# Nanobody mutations against a Legionella phosphatase

The target was a protein tyrosine/serine phosphatase from Legionella, possibly a single domain of it.

Target sequence: MKTNNLGGIKVLFPGNTKSVYRSAYLAGSPMCIQSLSKAGIKTVINLYSGRRGYAEHLYPLESTIFKANGVPDYIRIDHYMVDSSHQSLDKFNRKITEIIKKIAMAKGNVLIHCYAGEHDTGVIFGVLNKCINHQSLKSIEEDTKCHMGFQSAYEKISYHHIMDIIRQFPCKLLE

Starting nanobody, numbered sequentially along the chain: DVQLVESGGGLVQPGGSLRLSCAASESGIIGSIVAWYRQGPGEQRELVAVISYFGSTEYADSVKGRFTISRDNAKNMVYLLMSNLRPEDTAVYYCNRNKYAPWGQGTQVTVSS

A model of the two together, with the target as the first chain:
Amino acid sequence: MKTNNLGGIKVLFPGNTKSVYRSAYLAGSPMCIQSLSKAGIKTVINLYSGRRGYAEHLYPLESTIFKANGVPDYIRIDHYMVDSSHQSLDKFNRKITEIIKKIAMAKGNVLIHCYAGEHDTGVIFGVLNKCINHQSLKSIEEDTKCHMGFQSAYEKISYHHIMDIIRQFPCKLLE
Amino acid sequence: DVQLVESGGGLVQPGGSLRLSCAASESGIIGSIVAWYRQGPGEQRELVAVISYFGSTEYADSVKGRFTISRDNAKNMVYLLMSNLRPEDTAVYYCNRNKYAPWGQGTQVTVSS
Repeated sequence: MKTNNLGGIKVLFPGNTKSVYRSAYLAGSPMCIQSLSKAGIKTVINLYSGRRGYAEHLYPLESTIFKANGVPDYIRIDHYMVDSSHQSLDKFNRKITEIIKKIAMAKGNVLIHCYAGEHDTGVIFGVLNKCINHQSLKSIEEDTKCHMGFQSAYEKISYHHIMDIIRQFPCKLLE
Repeated sequence: DVQLVESGGGLVQPGGSLRLSCAASESGIIGSIVAWYRQGPGEQRELVAVISYFGSTEYADSVKGRFTISRDNAKNMVYLLMSNLRPEDTAVYYCNRNKYAPWGQGTQVTVSS
């Protein structure tokens, strides 16, 4: 079980290359937060939205810990859930686009996370790698599998769902 | 908050077929990942089949080759086509958006001579 589910890539935004890290929720891991601050993270983007009862309670605690460790900017994304059926595909793609634009415009290096760092976070990482870093879908598939379970029937379908979102995402939305 | 509603169950002879339907109870949305489960007499609820919004599927080993999960996103519906039914397929069948969401009433499938 990957407790923190940490990873990172360099994202080659035109004129603004920066490191983007991924994780699970980190309020219980202050040493991990300190290490991420030393890696130049100035912005956290929390992708939690909606279905877990702790989301509203977790934001104040986590943001306080990050600020105390030299990460001053904390952004909460509402109404983003990759498993959600309430959004048309177009509306969902626009939400992904908005998140990536926030990453590009954010101060310093960026950490993105959700609760487990698997599904919601995995889609954003996949789109960054596909559309900005021009990585192959095979490479993206391998990276996605490294950050989530792939044993049960449900886990396999979750993986395929995430990859289908990434495959269908129209990169032109990011220009 | 959206209740899923199962239908299409009934009594069928061994070797027969049934199609189960899963719908949102009102104007709600069925879900990007939907699964069928079943619970036989005295048994625990088990996963039968799962489908993503984009049509990827997985099945329990016990139903592979006999059951087909499908979806119609325009109609906001998910289906389970059960073919070559056996007495051990007798169960209450449930659809759900994830295993932690509230369960519906289910639909009874009985396979008997």

All structures and changes in binding described here were computed, not measured.

## 1. E58K

The mutation E58K, in the binder's CDR2, was predicted to be harmful. E58 had rested against target A153, K156 and I157, whereas lysine kept only A153 and I157. The pose shifted, bringing binder P102 against target R51 and costing binder S32 its hydrogen bond to target S85. A negative side chain probably suited the neighborhood of K156 better than a positive one.

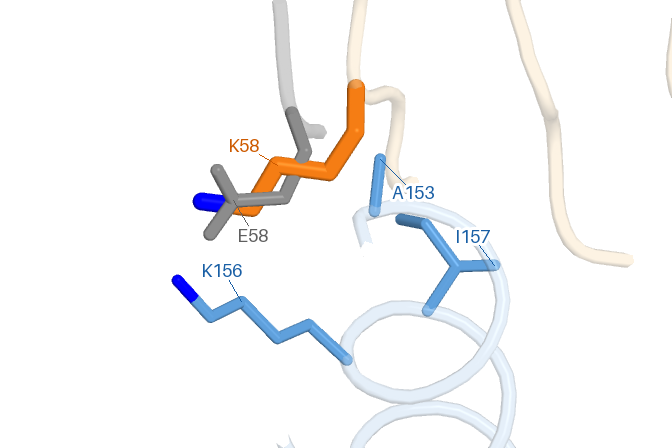
E58K beside target A153, K156 and I157, with the old side chain gray, the new one orange and target residues blue. Only one of the repeated predictions is pictured each time, with dashes for its possible hydrogen bonds; only those that persist from model to model count as bonds in the text.

## 2. S32Y

With S32Y in CDR1, predicted affinity was lower than for the starting design. Serine had hydrogen-bonded to the backbone of target loop residues S84 and S85. Tyrosine instead lay against target V82 and bonded to its backbone, while binder V50 lost contact with target Y154. The ring may have been too bulky to sit where serine had.

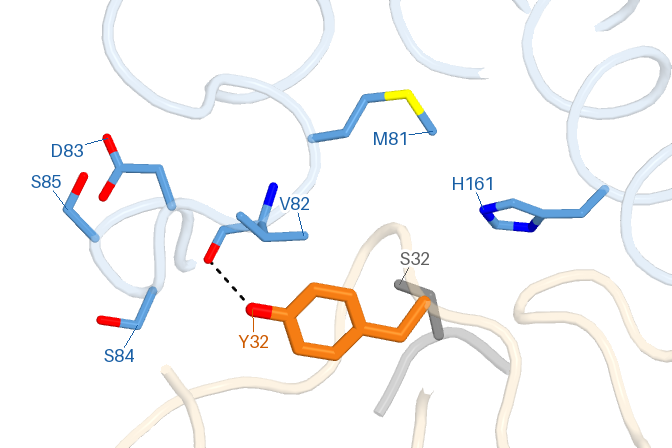
S32Y with target residues M81 to S85 and H161.

## 3. E58V

The E58V mutant scored below the starting design. Valine still touched target A153 and I157 but lost K156, and new CDR1 contacts with target H86 and Q87 did not compensate. Since valine is uncharged, the result suggested that glutamate contributed something of its own, perhaps its reach and its attraction to K156.

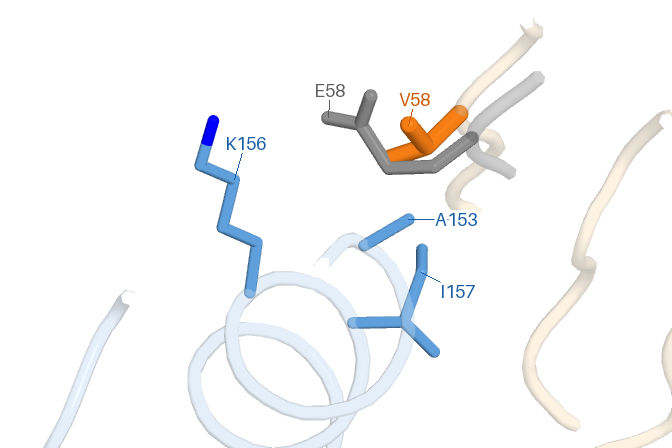
E58V next to target A153, K156 and I157.

## 4. V50Q

V50Q, in CDR2, lowered predicted affinity relative to the start. Valine had met A153, Y154 and I157 on a target helix, and glutamine retained only I157. Binder I33 and E58 also lost contacts with this helix, although binder I29 gained one with target Q87 and binder S52 with I157. A longer, polar side chain seemed a poor match for this largely hydrophobic patch.

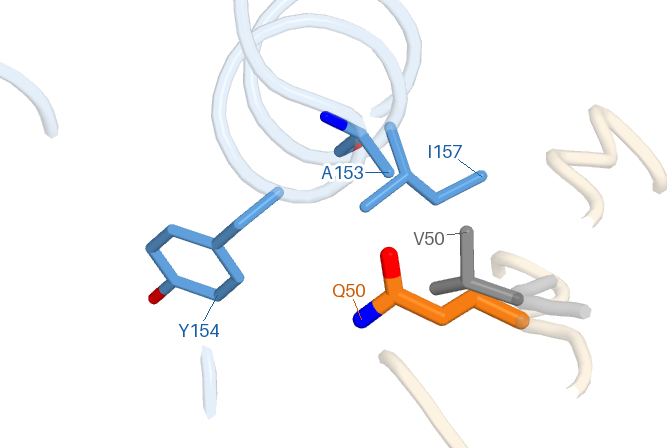
V50Q with target A153, Y154 and I157.

## 5. F54I

The CDR2 mutation F54I was predicted to be very harmful. In the starting design, phenylalanine nestled among target L89, H161, D164, I165 and Q168. The mutant could not be placed reliably on the target, so its contacts were unknown. Isoleucine is also hydrophobic, which hinted that the size and flatness of the ring mattered.

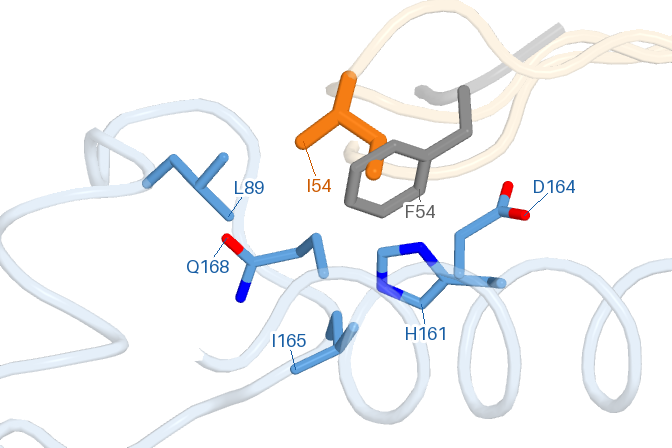
F54I among target L89, H161, D164, I165 and Q168.

## 6. V50W/R97L

V50W/R97L, spanning CDR2 and CDR3, scored far below the starting design. Binder V50 had touched target A153, Y154 and I157, and the backbone of binder R97 had hydrogen-bonded to Y154. No dependable model of the mutant complex emerged. Tryptophan may have crowded the helix, but its effect could not be separated from that of R97L.

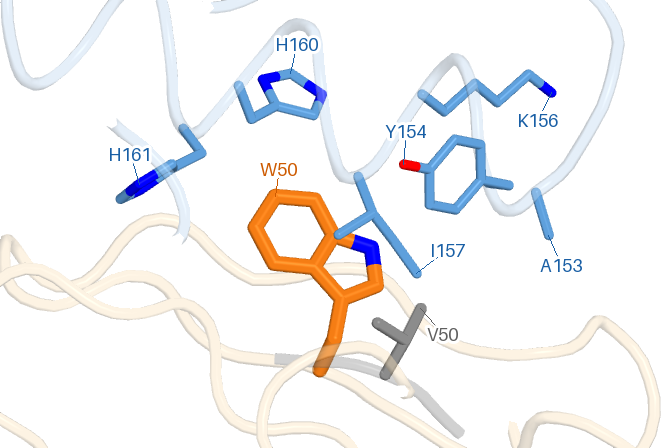
V50W with target A153, Y154, K156, I157, H160 and H161.

## 7. I29G

I29G, in CDR1, was predicted to be helpful, and this mutant became the best design so far. Isoleucine had only grazed target S85, and glycine made similarly faint contact with S85 and H86. Nearby, binder S32 gained contact with target H161. Glycine allows more backbone conformations, so it may have helped indirectly by letting CDR1 settle against the target. The mutation was carried forward.

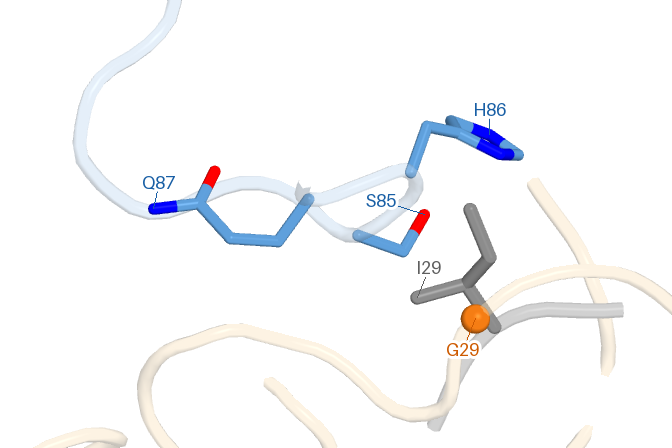
I29G near target S85, H86 and Q87.

## 8. S52E/S56N

Adding S52E/S56N to CDR2 of the I29G design made predicted affinity much lower. Binder E52 kept serine's contact with target H161, added a hydrogen bond to it and reached I157, but sat close to the negative D164. Binder N56 leaned on target H160 and hydrogen-bonded to D164, both of which serine had merely brushed. Elsewhere, binder I33 lost target I157, and binder R97 lost its bond to target Y154. Repulsion and these losses may have outweighed the new bonds, though neither mutation was tested alone.

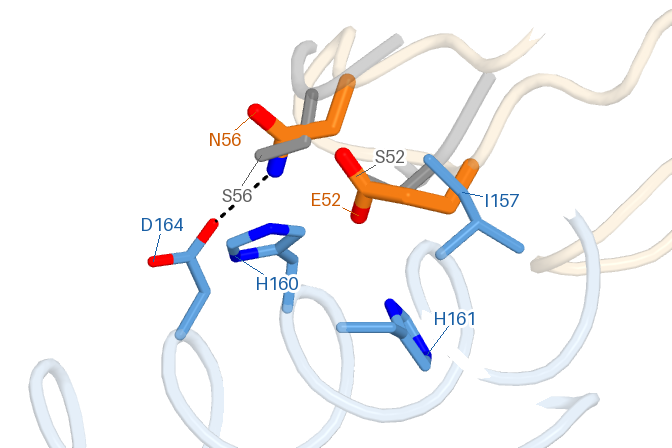
S52E/S56N with target I157, H160, H161 and D164.

## 9. I30K/G31E

The CDR1 mutant I30K/G31E scored far below the I29G design. Binder I30 had made no consistent contact, and G31 had only skimmed target S84 and S85. Both charged replacements made glancing contacts around that target loop, and binder S32 lost target H161. These small changes did not fully explain so large a drop.

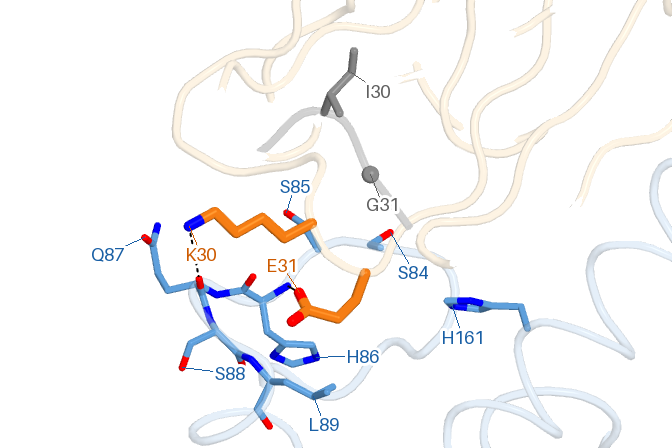
I30K/G31E with target S84 to L89 and H161, the old binder laid onto the new pose.

## 10. F54D

Predicted affinity fell when F54D was made in the best design so far. Aspartate lost all of the ring's packing and placed a negative charge near target D164, both plausible reasons for the decline. Binder S32 gained hydrogen bonds to the backbone of target D83 and a contact with H86, but these did not make up the difference.

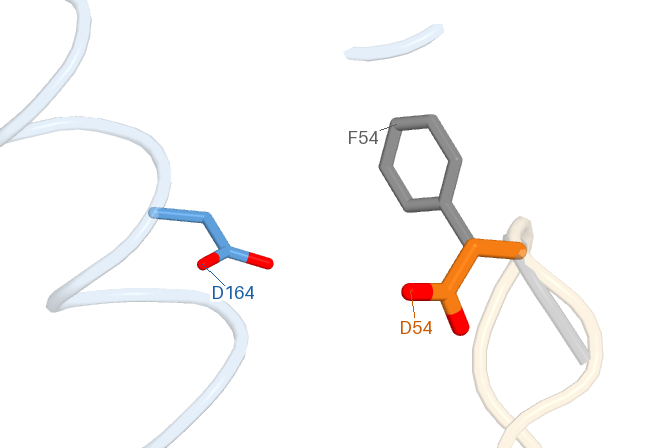
F54D beside target D164, with the old binder superimposed on the new pose.

## 11. F54P

F54P was predicted to be severely harmful to the I29G design. Phenylalanine had bridged target L89 and the stretch from H161 to Q168, while the proline mutant had no trustworthy placement. Proline could hardly cover the same surface, and its restricted backbone may also have distorted CDR2.

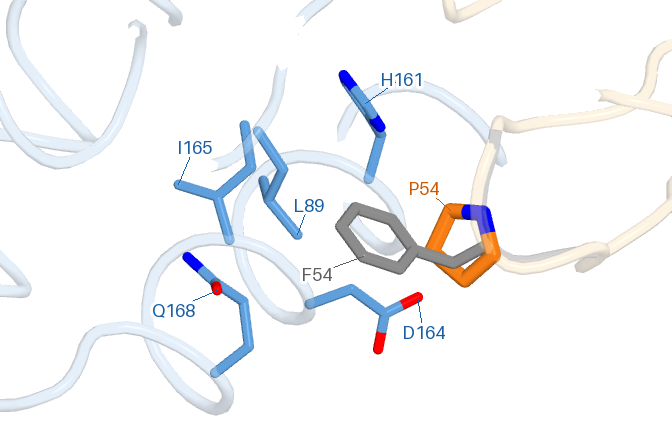
F54P laid onto the earlier design's pose, with target L89, H161, D164, I165 and Q168.

## 12. I30T/I33Y

The CDR1 pair I30T/I33Y scored far below the best design so far. Binder I30 had no stable partner, but I33 had been tucked against target D83, Y154, I157, S158 and H161. The mutant's pose was too uncertain to assign contacts. An oversized tyrosine in that snug site was a plausible cause, although I30T could have contributed.

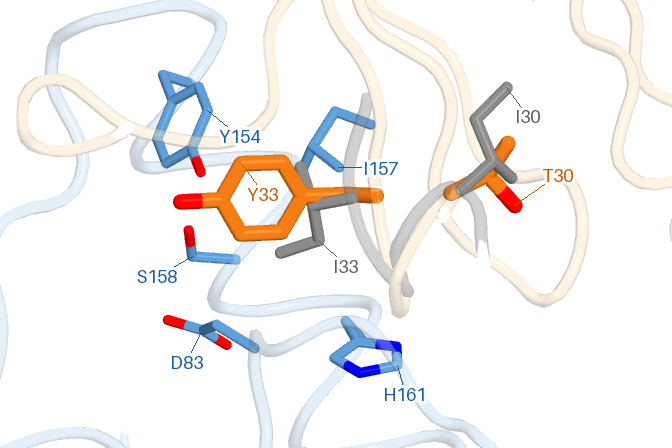
I30T/I33Y overlaid on the earlier design's pose, with target D83, Y154, I157, S158 and H161.

## 13. S32A/S56R

Predicted affinity was higher with S32A/S56R than with I29G alone, and all three mutations were carried forward as the best design so far. Binder A32 kept serine's backbone-to-backbone hydrogen bond with target S84 and its contact with H161. It added a similar bond with target D83 and packed against D83 and S84.

Binder S56 had scarcely reached the target, whereas R56 lay along target H160 and formed a salt bridge with D164, despite the positive R167 nearby. A closer fit to the loop and a complementary charge could both have helped, but neither mutation was isolated.

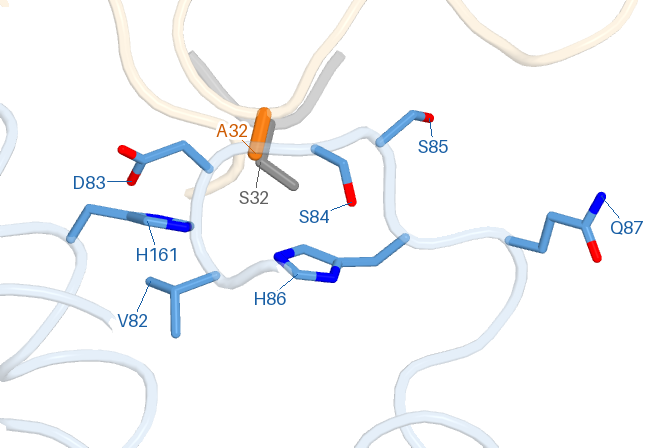
S32A with target V82 to Q87 and H161.

## 14. F54Y

The F54Y mutant scored below the I29G/S32A/S56R design. Tyrosine retained target H161 and D164 but lost L89, I165 and Q168. Its extra hydroxyl probably kept the ring from seating against the hydrophobic part of the site, so being aromatic did not appear to be enough.

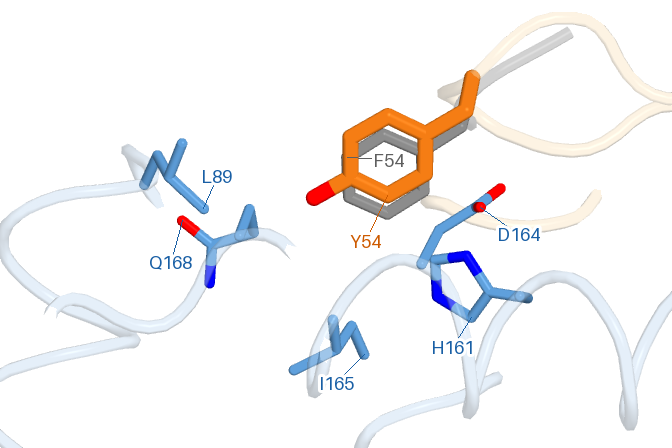
F54Y among target L89, H161, D164, I165 and Q168.

## 15. I51V/E58R

Compared with the best design so far, I51V/E58R in CDR2 was predicted to be harmful. Binder residue 51 only brushed target I157 before and after. R58 preserved glutamate's contacts with target A153, K156 and I157, but put a positive charge beside K156. Binder S52 lost target H161, while binder D1 and R56 gained packing with target R51 and D164, respectively. Charge repulsion would fit the other results at position 58, although I51V could not be excluded as a cause.

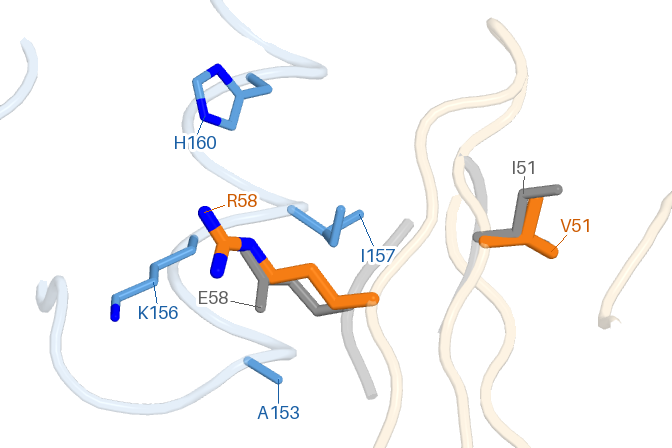
I51V/E58R with target A153, K156, I157 and H160.

## Final design

The best design overall carried I29G/S32A/S56R. It scored far above the start, and its interface was predicted with moderate confidence.

Final sequence: DVQLVESGGGLVQPGGSLRLSCAASESGGIGAIVAWYRQGPGEQRELVAVISYFGRTEYADSVKGRFTISRDNAKNMVYLLMSNLRPEDTAVYYCNRNKYAPWGQGTQVTVSS

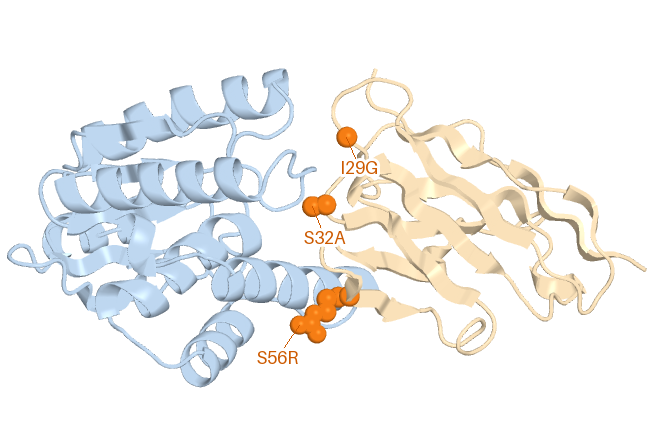
The final complex, with the target pale blue, the binder pale orange and the I29G/S32A/S56R positions as orange spheres.

## What the target wanted from a binder

The predictions favored closely fitted hydrophobic side chains against the target's helical surface: binder I33 and V50 around target Y154 and I157, and F54 among target L89, H161 and I165. Phenylalanine outperformed every replacement tried. Around this core they favored complementary charges, with binder E58 beside target K156 and binder R56 paired with target D164. In CDR1 they preferred small residues, namely glycine at 29 and an alanine at 32 whose backbone bonded to target D83 and S84. A32 and R56 were supported only as a pair.

The predictions argued against replacing binder F54, removing the negative charge at 58, or placing a bulky ring at 32 or a longer polar residue at 50. Double mutants also cast doubt on large aromatics at 33 and 50, an acidic residue at 52, and charges at 30 and 31.